The target is the transcriptional regulator LacI/GalR-like sensor domain-containing protein from Actinomycetes, possibly a single domain of it.

Target sequence: MSLTTRVLGAQATHELLDLPEAPTAIVYGNDLMAIAGMAAARDRSLRIPRDLSVVGFDDIPMAPYTDPPLTTIRQNAVEWGRAAAVTLIATIEGRPVTKVPIPRVEFLVRSSTGPVTSGN

Starting nanobody, numbered sequentially along the chain: QVQLVESGGGLVQAGGSLRLSCAASGSIFNIIVLGWYRQAPGKQRELVAAIFSHGRTPYADSVKGRFTISRDNAKNTVYLQMNSLKPGDTAVYYCNLNLTRGGGEAEYWGQGTQVTVSS

Backbone model:
């Protein structure tokens, strides 16, 4: 089965943009929500990033290819997996567990974010 | 519910061509993007080509000029025409569909079809 159900990115975007003082930037919980939000913004004739900045999360393979390319956050799953594996192996072998630095997230600036456009 | 079924994979010599098909069945409406991805052994799954509902069709640099994505809305089918195949194109190819419906955004994946390019 290939079904994945996500929080409503498009609906939430429309609700936020209907506010009297609509936001000029939206940070979504993940890239799929951000992509749906960009489609919603396009349906409202908003320009990204000139009218609305959009930020996703996860850096899925589609992110560099969205329209515009999506600013997002990449977690280093390999670094987290390595840290966990090093700790586990040391524990099993009876070696001292050394402190492993917490991997940093990477903020990937692309074209979906930019300066806020001031109204006249 | 939506199901995606890929077909058209197989063994082909370098320089040859294949056409992949992805048939979508079920409640298909409000499509955001359709895509083809591939995954070679030991590598991460990567985007090959996509077709957005607004018409843009981006391609990975490694396949530009050789692969073409298209869709047939009447048949709910997306295609990937692969020309000038190289051994580096060997991978399992997956169809991907993202749509908006009641209850939120949804993503669907096919089970994949193997493409093997021999030199």

All structures and outcomes here come from computation, and none has been measured at the bench.

## Round 1: Three mutations in CDR2

The nanobody takes alanine 50 to serine, phenylalanine 52 to proline and arginine 56 to threonine. Compared with the starting design, our first parent sequence, predicted binding is far worse.

In the parent, Ala50 and Phe52 rest against the target's Met62, Phe52 also meets its Thr66, and Arg56 forms a salt bridge with its Asp67. The variant cannot be placed reliably. Losing both an aromatic ring and a charge pair could explain this, but no single mutation can be blamed.

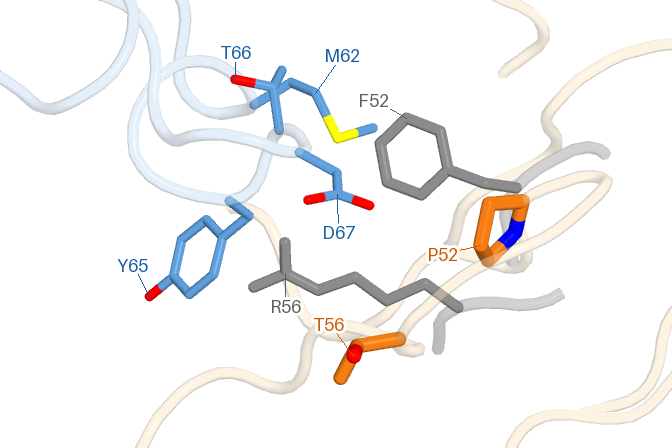
Phenylalanine 52 to proline and arginine 56 to threonine on the parent's pose, with old side chains gray, new ones orange, and target Met62, Tyr65, Thr66 and Asp67 blue. Dashes in these pictures mark polar contacts in a single prediction; only those that persist from model to model count as bonds in the text.

## Round 2: Glutamine at 107

If we mutate glutamate 107 to glutamine in CDR3, predicted binding holds about steady. Glu107 lies against the target's Leu32, which glutamine only grazes. The negative charge seems dispensable in this background, but with no gain, the parent sequence stays.

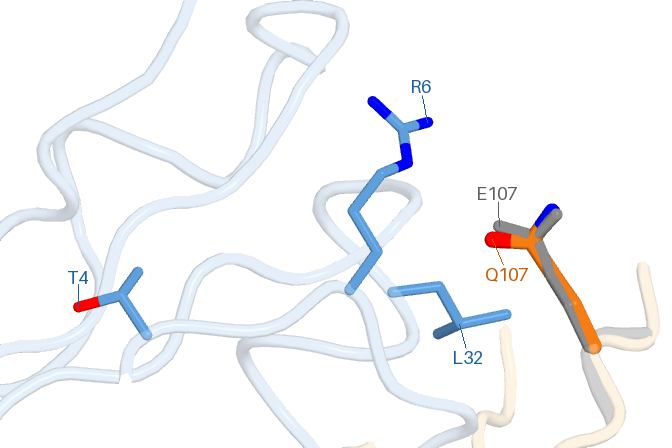
Glutamate 107 to glutamine, beside target Thr4, Arg6 and Leu32.

## Round 3: Isoleucine at 33

Against the parent sequence, the valine 33 to isoleucine variant loses heavily on predicted affinity. Val33, in CDR1, touches the target's Met62. Isoleucine adds just one carbon, yet no dependable binding mode emerges, which suggests there is little spare room here.

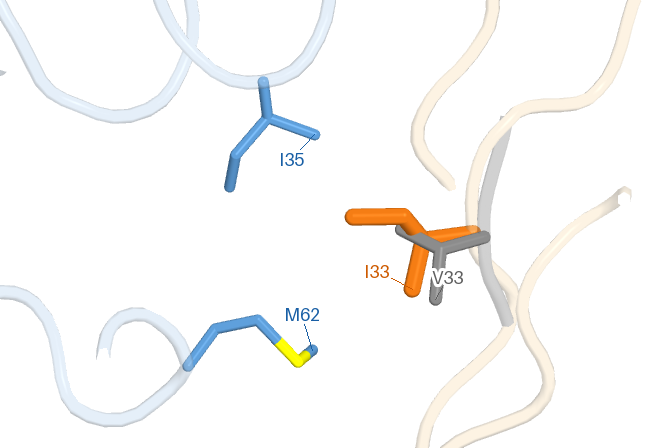
Valine 33 to isoleucine, with target Ile35 and Met62.

## Round 4: Positions 56, 105 and 106

Arginine 56 to lysine in CDR2 comes with glutamate 105 to aspartate and alanine 106 to leucine in CDR3. The computed effect on binding is positive, and all three enter the parent sequence.

Lys56 keeps the salt bridge to target Asp67, while Leu106 only brushes target Thr5. Asp105 retains glutamate's hydrogen bonds to the target backbone at Gly9 and Ala10, and adds a backbone-to-backbone bond with its Val7. The binder's Ile32 also reaches target Ala39. The shorter acid may draw CDR3 toward the target's strand, though this round cannot separate the mutations.

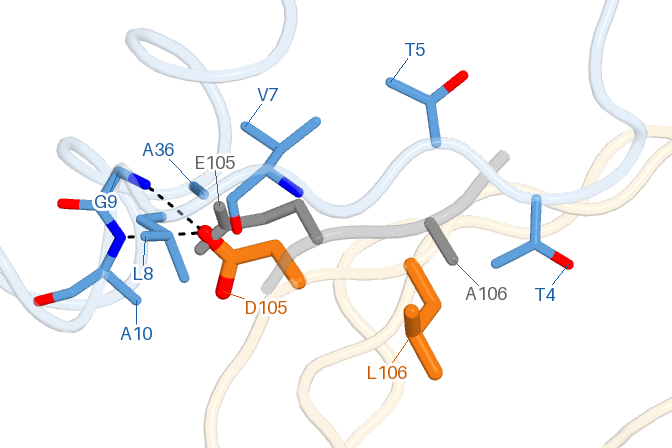
Glutamate 105 to aspartate and alanine 106 to leucine, near target Thr5, Val7, Gly9, Ala10 and Ala36.

## Round 5: Serine at 104

With glycine 104 to serine, predicted binding is better than the parent's, and the mutation is carried forward.

Glycine only skims the target's Val7, whereas serine leans on its Arg6 and hydrogen bonds to it. Elsewhere in the binder, Leu106 meets that same arginine, Glu107 gains a backbone hydrogen bond with target Thr5, and Gln111 contacts target Met1. Replacing a flexible glycine may help settle CDR3 along the strand.

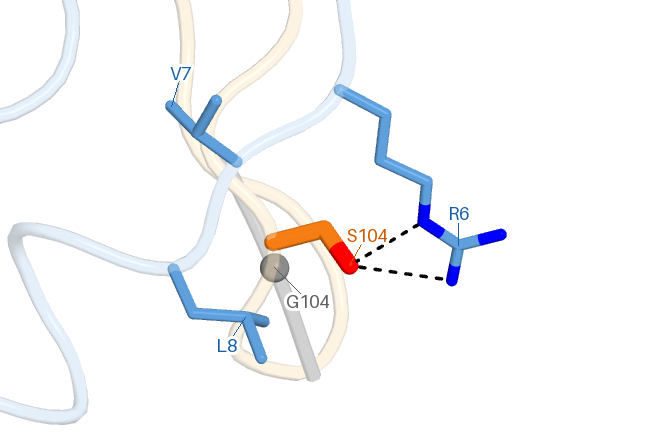
Glycine 104 to serine, alongside target Arg6, Val7 and Leu8.

## Round 6: Leucine at 58

If we introduce proline 58 to leucine in CDR2, we see much looser predicted binding. Pro58 sits against the target's Tyr65, a common pairing of proline with an aromatic ring. The variant has no trustworthy placement, so hydrophobicity alone is apparently insufficient. Proline's compact shape or rigidity may matter.

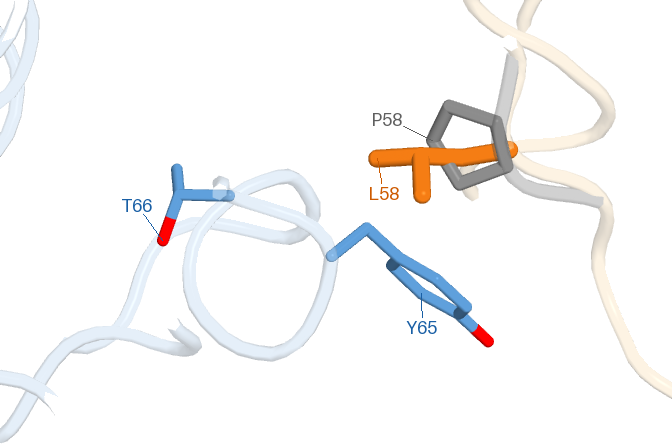
Proline 58 to leucine, laid onto the parent's pose near target Tyr65 and Thr66.

## Round 7: Serine at 58

Against the parent sequence, proline 58 to serine loses on predicted affinity. Serine still touches target Tyr65 and even hydrogen bonds to its backbone, but the binder's Phe52 loses contact with target Met62. A small residue seems easier to accommodate than leucine, while proline may hold CDR2 in a more useful shape. Pro58 stays.

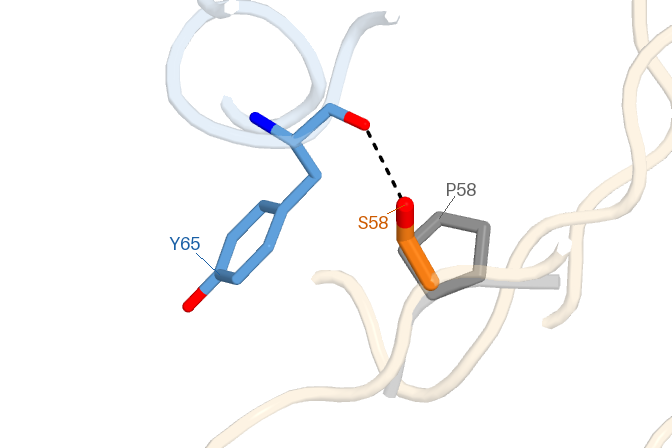
Proline 58 to serine, next to target Tyr65.

## Round 8: Glutamate at 105

Mutating aspartate 105 back to glutamate has a strongly negative computed effect on binding.

Glutamate touches the target's Arg6 and Ala36 but gives up the hydrogen bonds to its Val7, Gly9 and Ala10. The binder's Glu107 also loses its backbone bond to target Thr5, and Ile32 parts from target Ala39. This isolates one mutation from round 4: in the current loop, an extra methylene seems enough to spoil the alignment.

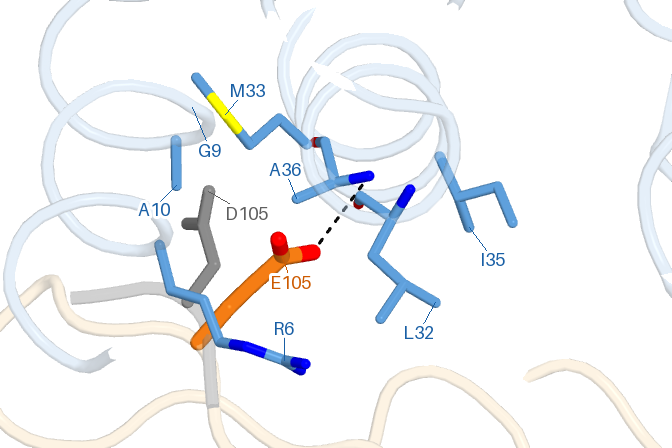
Aspartate 105 to glutamate, with target Arg6, Gly9, Ala10 and Ala36.

## Round 9: Aspartate at 107

For glutamate 107 to aspartate, the binding prediction is far worse than the parent's. Glu107 now hydrogen bonds to target Thr5 through both backbone and side chain. Aspartate keeps the contact with target Leu32 but loses those bonds. Since the charge is unchanged, shorter reach is the likely cause.

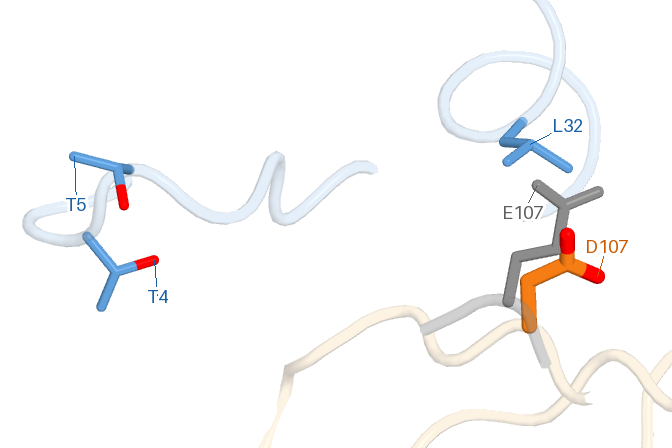
Glutamate 107 to aspartate, near target Thr4, Thr5 and Leu32.

## Round 10: Asparagine at 107

If we change glutamate 107 to asparagine, modelled binding becomes much looser. Like aspartate, asparagine stays against target Leu32 and drops the bonds to target Thr5. Both short residues fare badly, while the longer glutamine is tolerated in round 2, albeit in an earlier parent. That points to length more than charge.

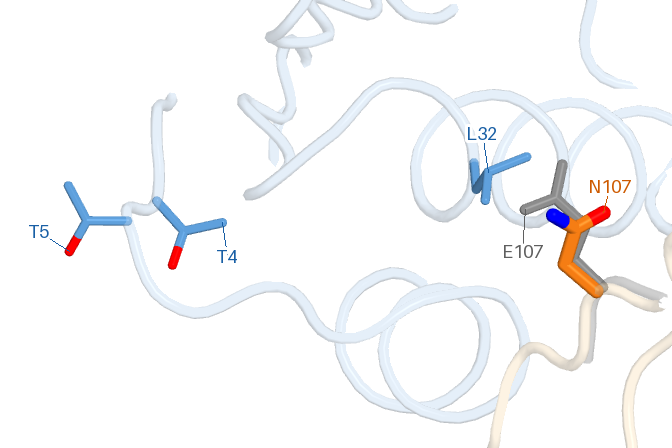
Glutamate 107 to asparagine, near target Thr4, Thr5 and Leu32.

## Round 11: Leucine at 103

Against the parent sequence, the glycine 103 to leucine variant falls far behind on predicted affinity. Gly103 makes only glancing contact with the target's Val7, Leu8 and Gln11, yet leucine leaves the binding mode uncertain. CDR3 may need glycine's backbone freedom here, or may lack room for a large side chain.

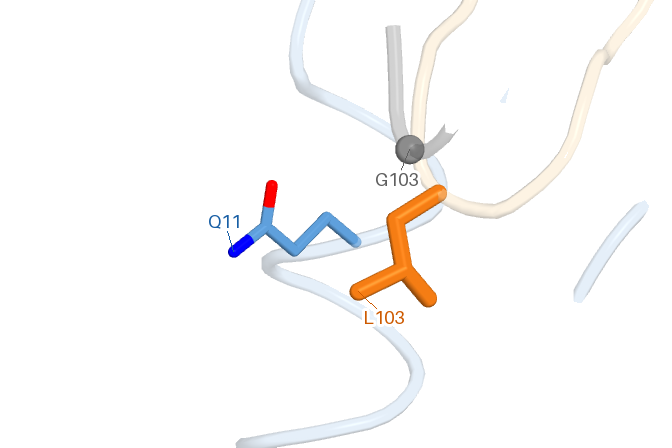
Glycine 103 to leucine, beside target Gln11.

## Round 12: Positions 52, 56 and 103

Phenylalanine 52 to threonine, lysine 56 to leucine and glycine 103 to leucine together give a sharply negative computed outcome for binding.

No convincing complex is found. The mutations remove the ring that covers target Met62 and Thr66, and the charge that pairs with target Asp67. However, Leu103 is very damaging alone, so we learn little about the other two.

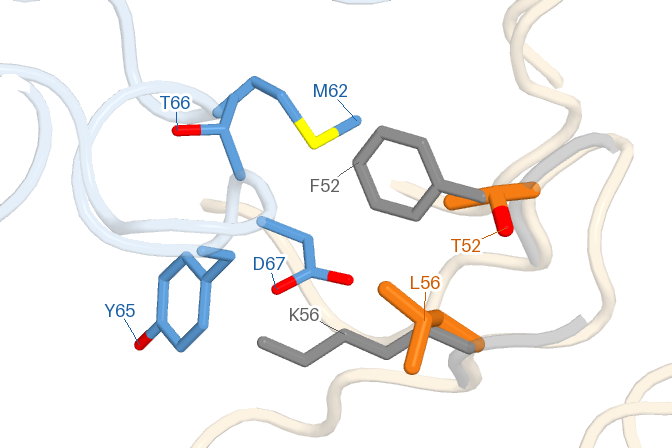
Lysine 56 to leucine and phenylalanine 52 to threonine, overlaid on the parent's pose by target Met62, Tyr65, Thr66 and Asp67.

## Round 13: Arginine at 107

Glutamate 107 to arginine is predicted to bind far worse than the parent sequence. Where glutamate bonds to target Thr5 and lies against target Leu32, arginine yields no reliable arrangement. It is both longer and oppositely charged, and either difference could be responsible.

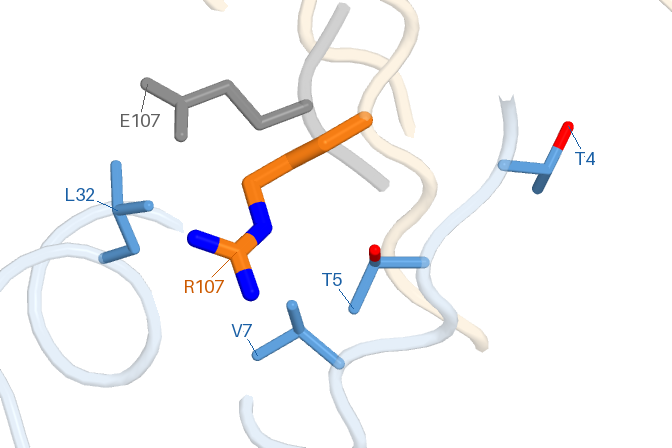
Glutamate 107 to arginine, with target Thr4, Thr5, Val7 and Leu32.

## Round 14: Proline at 104

If we introduce serine 104 to proline, predicted binding loosens. Serine's hold on target Arg6 disappears, and proline finds no lasting partner. The nanobody shifts, and its Asp105 loses the backbone bond with target Val7. Proline lacks the hydroxyl and may force an unsuitable bend, so Ser104 remains the favored residue.

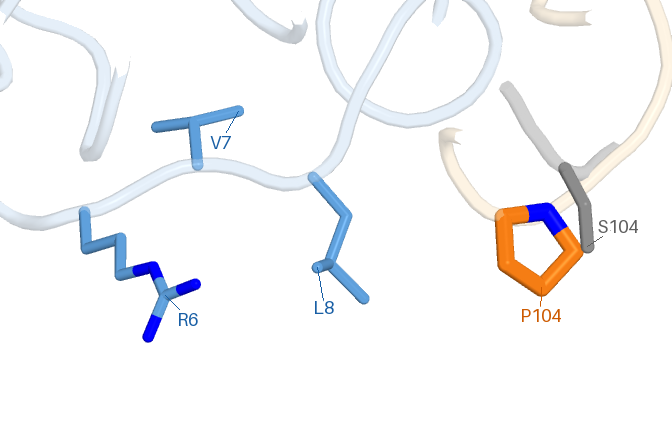
Serine 104 to proline, alongside target Arg6, Val7 and Leu8.

## Round 15: A mutation in each CDR

This variant combines isoleucine 32 to tryptophan, histidine 54 to tyrosine and aspartate 105 to isoleucine. Against the parent sequence, it loses badly on predicted affinity.

In the parent, Ile32 meets target Ala36 and Ala39, while His54 touches target Arg42 and hydrogen bonds to target Asp67. The variant cannot be positioned with confidence. Larger rings may crowd the helix, and isoleucine cannot make Asp105's side-chain hydrogen bonds, but the individual costs are unknown.

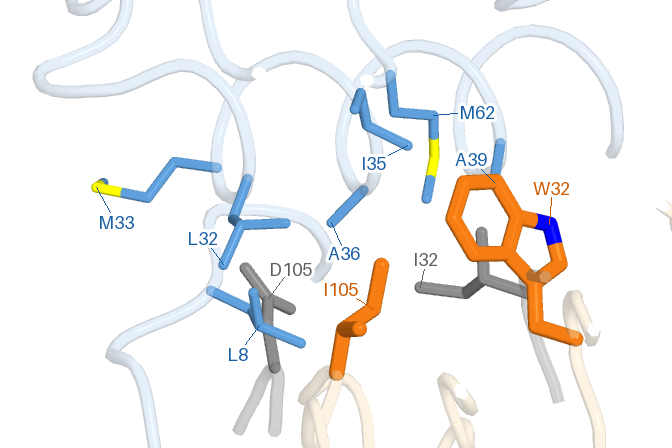
Aspartate 105 to isoleucine and isoleucine 32 to tryptophan, among target Leu8, Leu32, Ile35, Ala36, Ala39 and Met62.

## Round 16: Phenylalanine at 98

For asparagine 98 to phenylalanine in CDR3, the computed effect on binding is strongly positive, and the variant becomes the parent sequence.

Asparagine hardly reaches the target's Leu32. Phenylalanine spreads across its Leu32, Ile35 and Ala36, a nonpolar patch on a helix. Burying that surface probably explains the gain, which comes even though the binder's Asp105 no longer lies snugly against target Gly9.

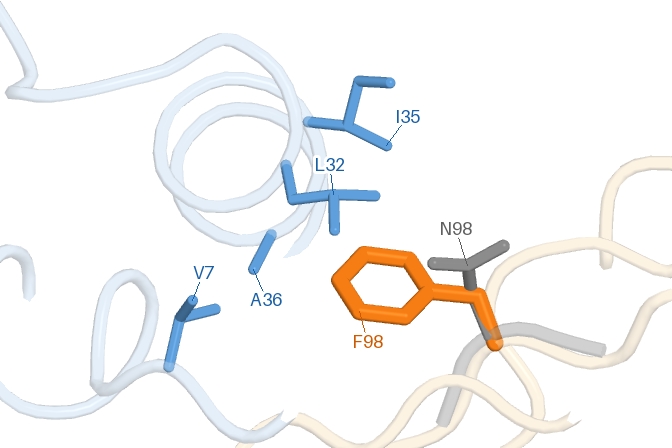
Asparagine 98 to phenylalanine, with target Val7, Leu32, Ile35 and Ala36.

## Round 17: Glycine at 105

With aspartate 105 to glycine, predicted binding is far worse than the parent's. The hydrogen bonds to target Val7, Gly9 and Ala10 vanish, leaving a faint contact with target Ala36. The binder's Ser104 and Leu106 also let go of target Arg6, suggesting that aspartate anchors its neighbors too.

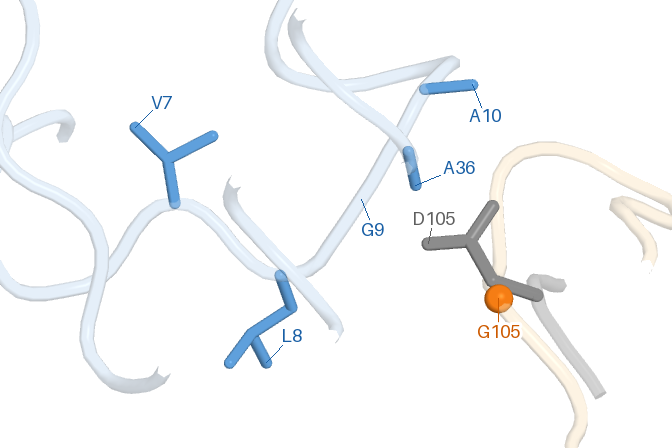
Aspartate 105 to glycine, near target Val7, Leu8, Gly9, Ala10 and Ala36.

## What the predictions favor

The best design comes from round 16 and is predicted to bind far better than the start, with a confidently modelled interface. It carries arginine 56 to lysine, asparagine 98 to phenylalanine, glycine 104 to serine, glutamate 105 to aspartate and alanine 106 to leucine.

Final sequence: QVQLVESGGGLVQAGGSLRLSCAASGSIFNIIVLGWYRQAPGKQRELVAAIFSHGKTPYADSVKGRFTISRDNAKNTVYLQMNSLKPGDTAVYYCNLFLTRGGSDLEYWGQGTQVTVSS

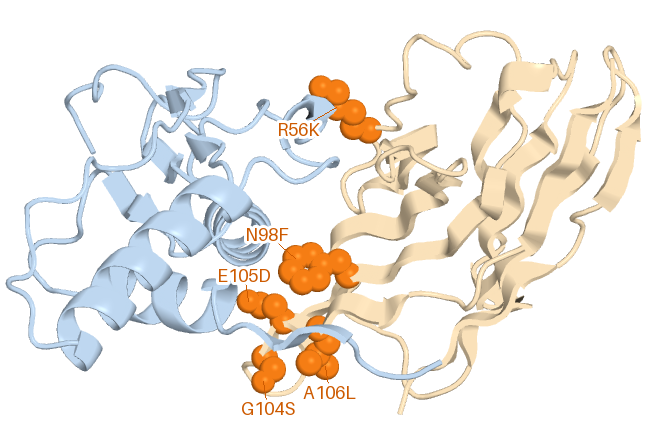
The whole final complex, with the target pale blue, the binder pale orange and side chains that differ from the start as orange spheres.

The predictions favor a binder that covers the target's nonpolar helical surfaces with closely fitted side chains. An aromatic ring at binder position 98 suits target Leu32, Ile35 and Ala36. The binder's compact Val33 and Ala50 join Leu47 and Phe52 around target Met62, and its Pro58 sits against target Tyr65. Nearby, His54 and a positive residue at 56 face target Asp67, although neither is tested alone.

Along the target's N-terminal strand, the predictions favor precise hydrogen bonding from CDR3. That means a small hydroxyl at 104 for target Arg6, a short acid at 105 for the target backbone at Gly9 and Ala10, and glutamate's reach at 107 for target Thr5. They argue against added bulk at binder positions 33 and 103, replacing Pro58, proline at 104, glycine at 105, and shorter residues or arginine at 107. Even the two acids are not interchangeable: this interface prefers aspartate at 105 and glutamate at 107.